A binder for this site on a bacterial co-chaperone DjlA N-terminal domain-containing protein faced a mixed surface, where hydrophobic side chains lay among lysines, arginine and acidic residues. It had to cover the greasy parts while accommodating the charges beside them. All structures and binding effects described here were computed, not measured in a laboratory.

Target sequence: MDETINSIAEYRLIPEYLEKISEEGKIWLARAMVSILIVDKQIVNEEKGFFKDAIMMIENDEIRVELIESIKKREIVELGELTTDREYAGHFYFLLAMVVAADGKVKNSEVNLLNSICGKLGFPTETAKQVLQWVTDLIKLNKDRNQMTELLKDITPVFVLK

The starting design, an 86-residue minibinder, met the target through its helices 3 and 4: MSKKLRKKAKNNPKLQKKLKELEKFIEKLIKEYAKEFGPEEVDFFELLVIVFEEIIKDTPGSFSNEEQELLMDFAEEYLEEYKEKQ

A model of the two together, with the target as the first chain:
């Protein structure tokens, strides 16, 4: 449990608390994820997994087809206020911010959508900036670590053994 | 085929058969798309969406959600490998 929660570099839903979320909450989250995926008209490789996650976390086949049609047509998915699973609203927003930041860039259209979603969740507007900045900083730190790890592979280690 | 998919498909002839059918469907889809629109116009994400729709339409009642996810993982891997070879 704690290892999964502490792994913010993973851009995937955390399975354990996903089981505690109602179908209505999952549908809301899937709609929000698809809205982010289609807002910039270009879906990058890092975002393809989120499309699959959005489809697979809900059980209603009619909603699954609706979301697929929205993706195919690049049509906006109408998103209301979150009325269920309110104790998870913060987790939802954090995950959505990670979807936005997944490719290392954040576009104005994505920022505008996150601000709208922040209001749908009932958070103050400043929350959107704080969460997105934190997620972006974490992604940059992970990229910097990965770059250093790759550089270290080119360096022949010198060990003094007895 | 991924290590996770191989483990799940072992001793599951129904899943193995579906994987083969899906592979043939994807190959046909790529050829028809390239024939209609040209090889340079093949949008692999659009193909992936079509394949995901086919999986959702064709597998309820026959395969678990986990097995459907594995079929989607296979489709994604197949299309990515094909794209890289072009």
């Amino acid at each position: 449990m704690d290892e999964t929660i502490n792994s913010i570099a993973e851009y995937r839903l955390i399975p354990e608390y996903l089981e505690k979320i109602s179908e209505e909450g999952k549908i809301w989250l899937a709609r929000a994820m698809v809205s982010i995926l289609i807002v910039d008209k270009q879906i990058v490789n890092e975002e393809k997994g989120f499309f699959k996650d959005a489809i697979m976390m809900i059980e209603n086949d009619e909603i699954r087809v609706e979301l697929i049609e929205s993706i195919k047509k690049r049509e906006i998915v109408e998103l209301g206020e979150l009325t269920t699973d309110r104790e998870y609203a913060g987790h939802f927003y954090f995950l959505l911010a990670m979807v936005v930041a997944a490719d290392g860039k954040v576009k104005n259209s994505e920022v505008n959508l996150l601000n709208s979603i922040c209001g749908k969740l009932g958070f103050p507007t400043e929350t959107a900036k704080q969460v997105l900045q934190w997620v972006t900083d974490l992604i940059k730190l992970n990229k910097d670590r990965n770059q250093m790890t790759e550089l270290l592979k080119d360096i022949t280690p010198v060990f003094v053994l007895k | 085929m991924s290590k996770k998919l191989r483990k799940k498909a072992k001793n599951n002839p129904k899943l193995q058969k579906k994987l083969k059918e899906l592979e043939k469907f994807i190959e046909k889809l790529i050829k028809e798309y390239a024939k209609e629109f040209g090889p340079e116009e093949v949008d692999f994400f659009e193909l992936l969406v079509i394949v995901f729709e086919e999986i959702i339409k064709d597998t309820p009642g026959s395969f678990s959600n986990e097995e459907q996810e594995l079929l989607m993982d296979f489709a994604e891997e197949y299309l990515e490998e094909y794209k890289e070879k072009q």

## Step 1: F45D and M72F

Binder F45, in helix 3, rested against target I43, K48, F51 and I71, while binder M72, in helix 4, touched target K52 and M56. Under F45D and M72F, predicted binding was far worse. The variant had no reliable placement on the target. A carboxylate in a largely hydrophobic patch was a plausible cause, though this step could not separate the mutations.

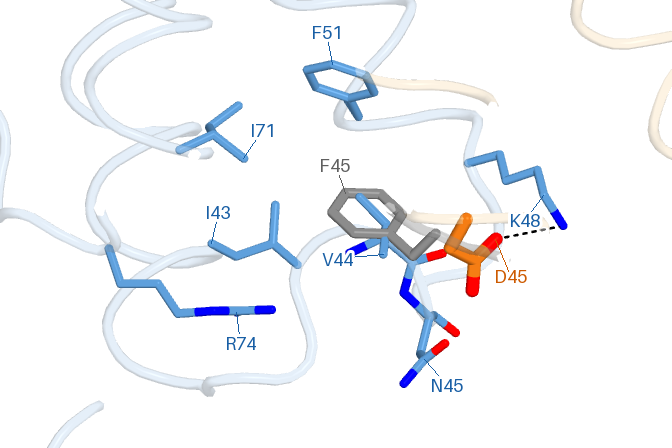
F45D near target I43, K48, F51 and I71, with the old side chain gray, the new one orange and target residues blue. Here and below, any dashes link polar atoms that lie close in one sampled model; the text goes by what most predictions agree on, which may be fewer bonds.

## Step 2: E53Y

Binder E53, in helix 3, lay against target I68 and formed a salt bridge with target K72, despite the nearby negative charge of target E69. The binder with E53Y was expected to bind less avidly than the working design. Its position was uncertain. Losing the salt bridge probably cost more than relieving the repulsion gained.

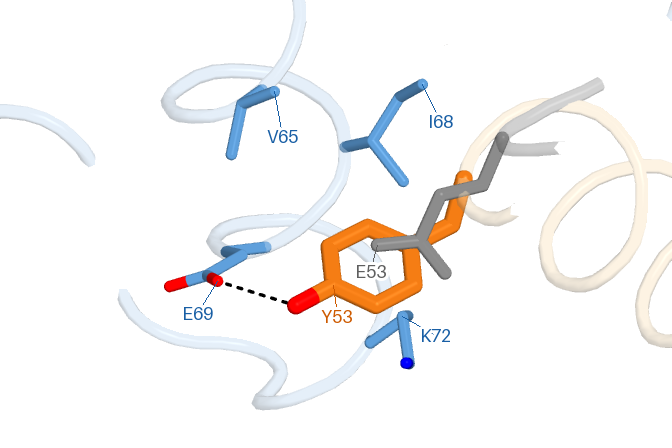
E53Y beside target I68, E69 and K72.

## Step 3: V49Y and N65W

Binder V49, in helix 3, touched target F51, I71 and K72. Binder N65, in helix 4, touched target M56 and hydrogen-bonded to target R64. Between the working design and the V49Y/N65W variant, the better predicted binder was the working design. No dependable binding geometry emerged, and either large ring might have crowded the interface.

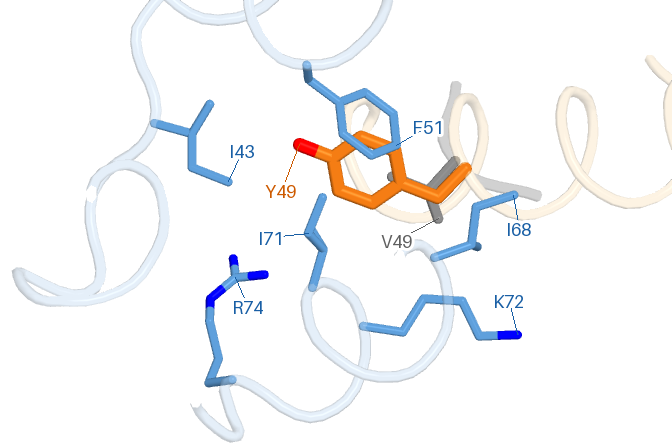
V49Y among target F51, I71 and K72.

## Step 4: E53A and E80A

E53A shortened the binder's partner for target K72, and E80A replaced a helix 4 residue that only grazed target N45 and K48. For this binder, the pair hindered predicted binding. The variant could not be placed with confidence. Loss of the salt bridge again offered an explanation, although E80A may have contributed.

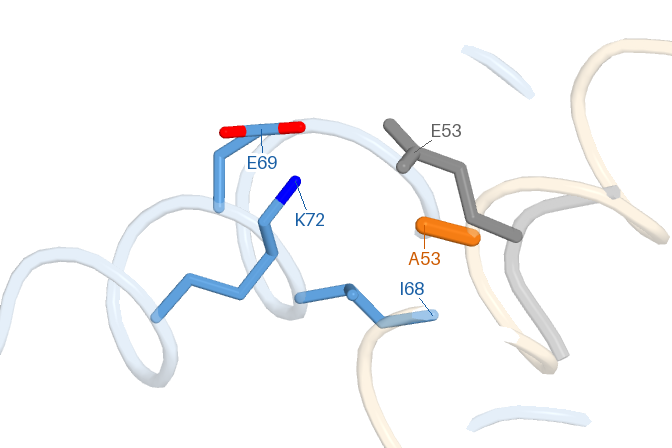
E53A near target I68, E69 and K72.

## Step 5: F52N and E53Q

Binder F52, in helix 3, leaned on target F51 and K52, and its neighbor E53 paired with target K72. With F52N and E53Q engineered in, the target was predicted to find the binder a far looser partner. The complex was poorly defined. Removing an aromatic surface and a charge together probably explained this, in unknown proportions.

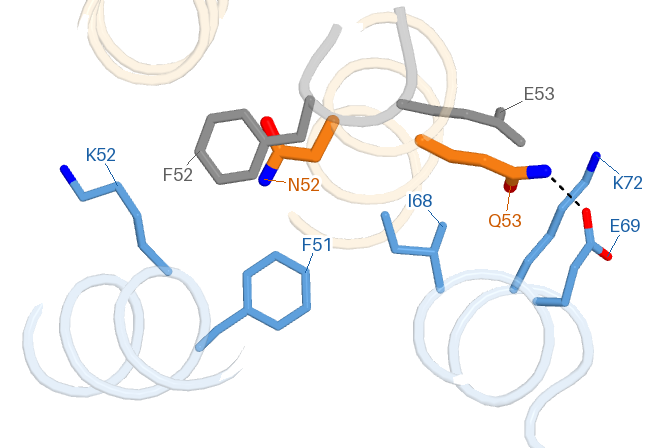
F52N and E53Q facing target F51, K52, I68 and K72.

## Step 6: E53Y and N65Y

The binder was altered by E53Y and N65Y, at positions that had engaged target I68 and K72, and target M56 and R64, respectively. Its modelled grip was thereby loosened. The binding arrangement was unclear. E53Y alone had already been unfavorable, so little could be inferred about N65Y.

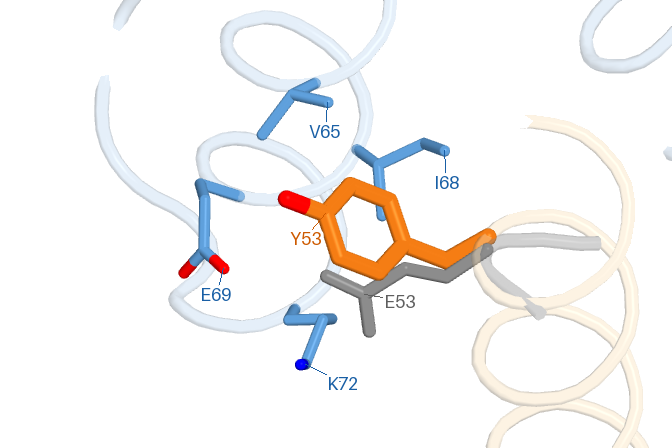
E53Y near target I68, E69 and K72, with the variant laid onto the earlier design's pose.

## Step 7: E69R and D73Y

In binder helix 4, E69 formed a salt bridge with target R12, and D73 formed one with target K52. Under E69R and D73Y, predicted binding was better, and the variant became the working design.

Binder R69 and Y73 both lay against target M56, and R69 hydrogen-bonded to its backbone, though it also came near the positive target R64. In helix 3, L48 gained contact with target F51, and F52 with target I55 and M56. Fuller coverage of this hydrophobic patch apparently outweighed the lost salt bridges, but neither mutation could be credited alone.

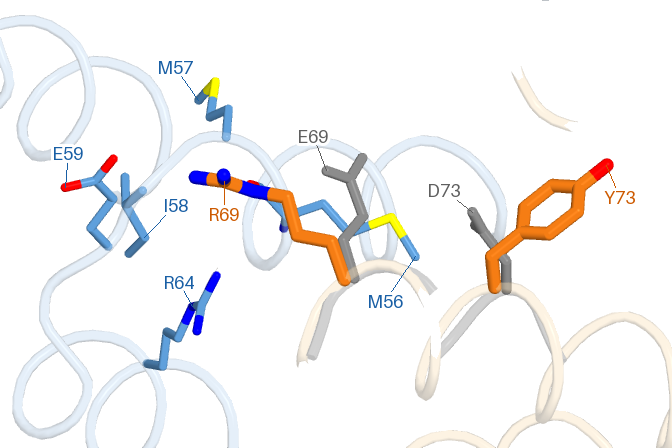
E69R and D73Y around target M56, E59 and R64, with the old binder laid onto the new pose.

## Step 8: F45Q and I56V

Binder F45 covered the patch around target F51, and binder I56, in helix 3, now touched target D61 and R64. The binder with F45Q and I56V was expected to bind far less avidly than the working design. It found no convincing placement. Both mutations removed hydrophobic surface, which probably weakened packing.

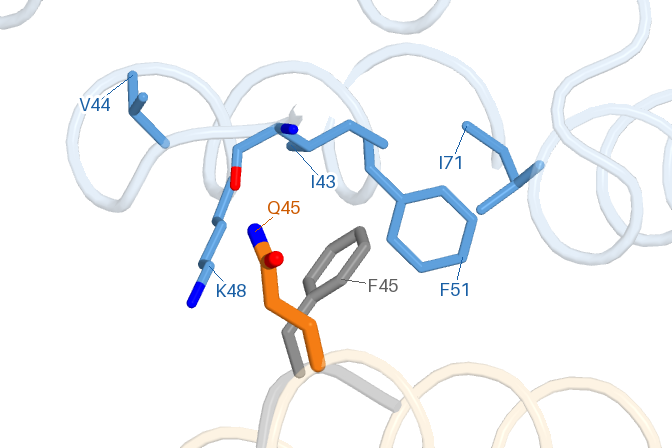
F45Q near target I43, K48, F51 and I71, with the variant laid onto the earlier design's pose.

## Step 9: E76W

Binder E76, in helix 4, touched target K52 and formed a salt bridge with it. Between the working design and the E76W variant, the better predicted binder was the variant, which was carried forward.

Binder W76 lay across target K48, G49 and K52. Glycine's lack of a side chain probably left room for the indole, while the lysines offered their hydrocarbon stems. Elsewhere, binder M72 reached target R64 and binder K83 hydrogen-bonded to target N45, while binder F52 lost contact with target M56.

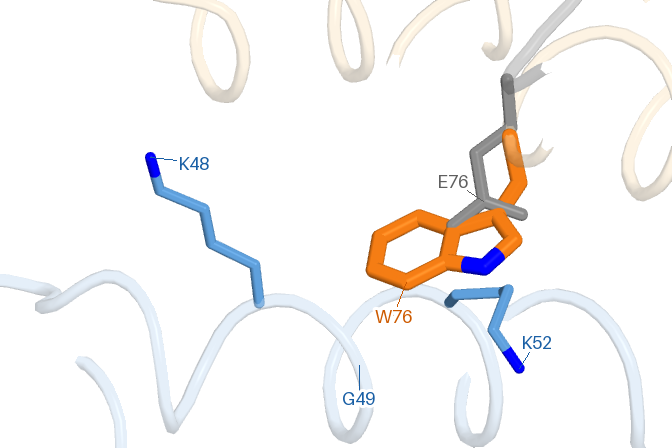
E76W against target K48, G49 and K52.

## Step 10: I56W

Binder I56 sat against target D61 and R64. For this binder, I56W greatly hindered predicted binding. No trustworthy geometry resulted. The indole was probably too large for the space that isoleucine had filled.

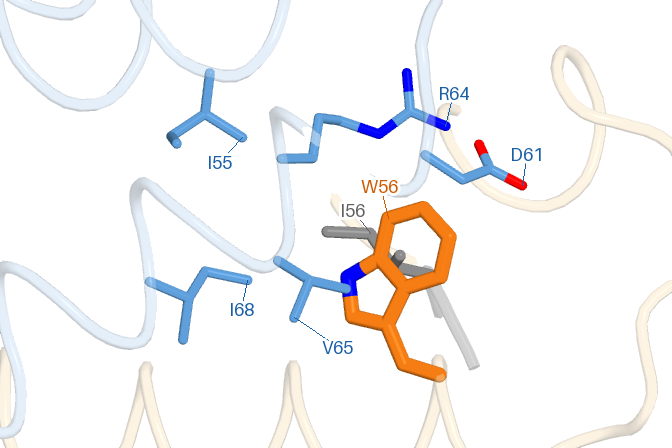
I56W among target I55, D61, R64 and I68.

## Step 11: N11G and M72F

Binder N11, in a loop, had no lasting target contact, whereas binder M72 touched target I55, M56 and R64. With N11G and M72F engineered in, the target was predicted to find the binder a tighter partner, and both joined the working design.

Binder G11 made no steady contact either, and F72 kept methionine's partners. Binder Q68 gained a hydrogen bond to target D61, binder N65 lost its bond to target R64, and binder R69 approached the positive target K26. The rigid ring may have filled its patch better, although an indirect effect of N11G remained possible.

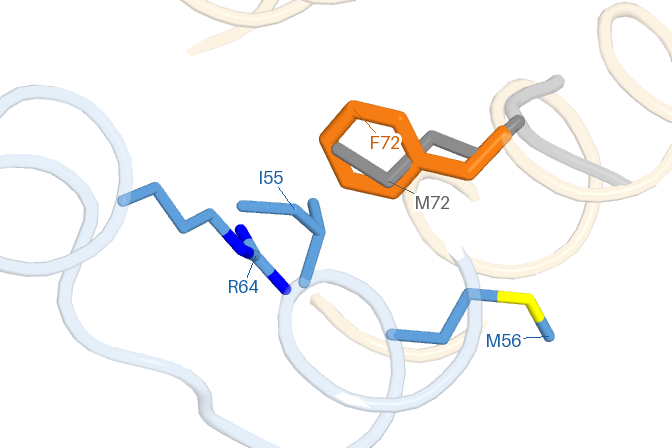
M72F against target I55, M56 and R64.

## Step 12: K3E and E53Y

The binder was altered by K3E, at a helix 1 position without steady target contact, and E53Y, at the residue touching target I68 and paired with target K72. Its modelled grip was thereby greatly loosened.

The binder shifted on the target. Its Y53 still touched target I68, which its F52 now reached too, but the bridge to target K72 was gone. Binder L48 left target F51, and binder R69 lost a salt bridge with target E59. Binder E3 made no steady contact, so E53Y was the likelier cause.

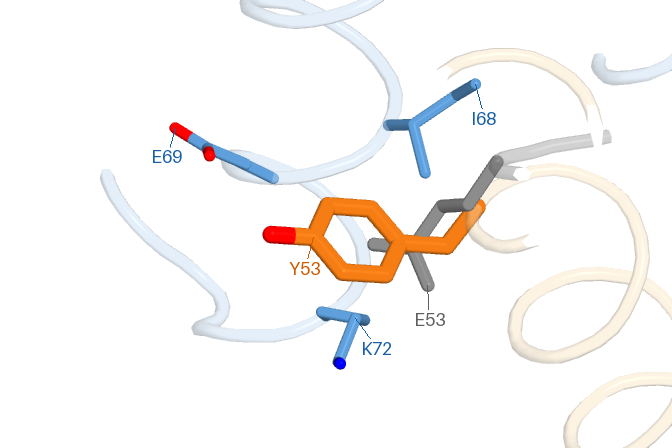
E53Y beside target I68, E69 and K72.

## Step 13: K4E and D43N

Neither binder K4, in helix 1, nor binder D43, in a loop, touched the target consistently. Under K4E and D43N, predicted binding was far worse. The new residues also lacked steady contacts, and the only interface change was that binder R69 moved away from target K26. The contacts did not explain the result.

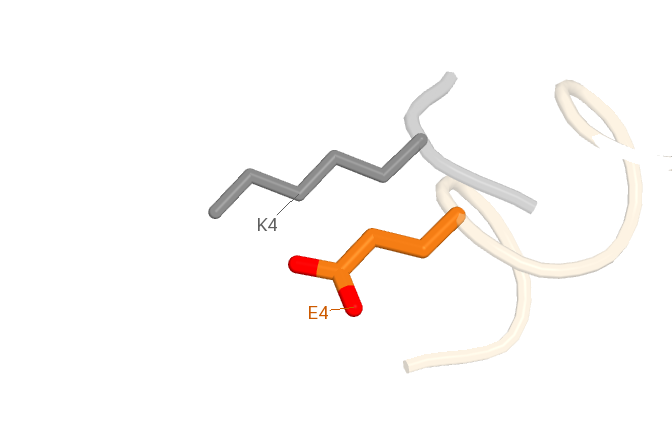
K4E, with no target residue close enough to be drawn.

## Step 14: E53Y

Binder E53 still touched target I68 and paired with target K72. The binder with E53Y alone was expected to bind far less avidly than the working design. Its placement was unreliable. This showed that E53Y needed no help from K3E to cause a large predicted loss, consistent with an important salt bridge.

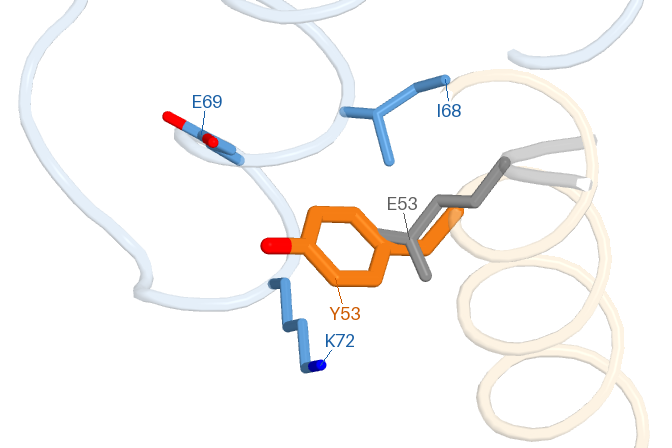
E53Y near target I68, E69 and K72.

## Step 15: F45D

Binder F45 still rested on target I43, K48, F51 and I71. Between the working design and the F45D variant, the better predicted binder was by far the working design. The variant had no well-defined position. Like glutamine earlier, aspartate probably could not replace the ring's hydrophobic packing, and here no other mutation shared the blame.

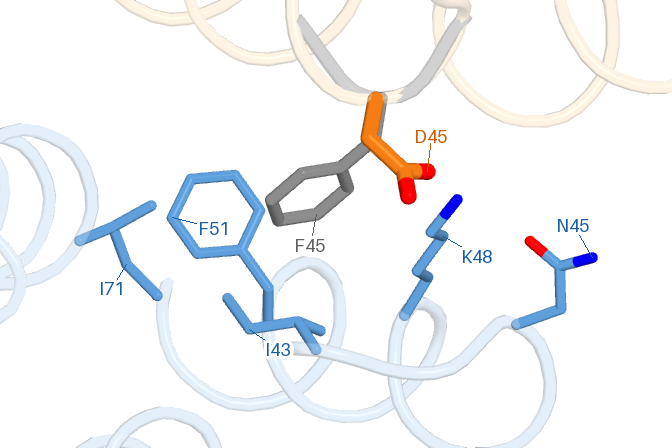
F45D near target I43, K48, F51 and I71, with the variant laid onto the earlier design's pose.

## What the predictions favored

The best design came from step 11 and carried N11G, E69R, D73Y, M72F and E76W. It had a confidently modelled interface and was predicted to bind far better than the start.

Final sequence: MSKKLRKKAKGNPKLQKKLKELEKFIEKLIKEYAKEFGPEEVDFFELLVIVFEEIIKDTPGSFSNEEQRLLFYFAWEYLEEYKEKQ

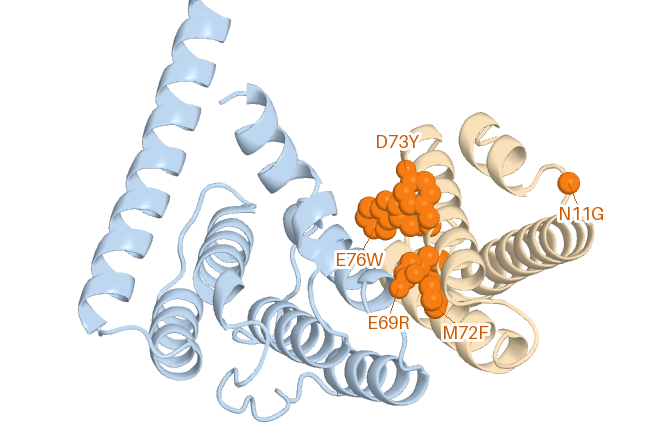
The final complex, with the target pale blue, the binder pale orange and side chains that differ from the start as orange spheres.

On binder helix 3, the predictions favored an aromatic F45 against target I43, F51 and I71, an acidic E53 opposite target K72, and a medium-sized hydrophobic I56. Binder L48, V49 and F52 completed the packing around target F51, though their individual needs were not isolated.

On binder helix 4, they favored a broad W76 ring over target G49 and its flanking lysines. Binder R69, F72 and Y73, each introduced with another mutation, enclosed target M56, with R69 also pairing with target E59. Some salt bridges on this helix could thus be traded for packing.

The changes to avoid were polar residues at binder position 45, loss of the acid at 53, tryptophan at 56 and, less certainly, large rings at 49 or 65. Even positions away from the interface could not be assumed free to change.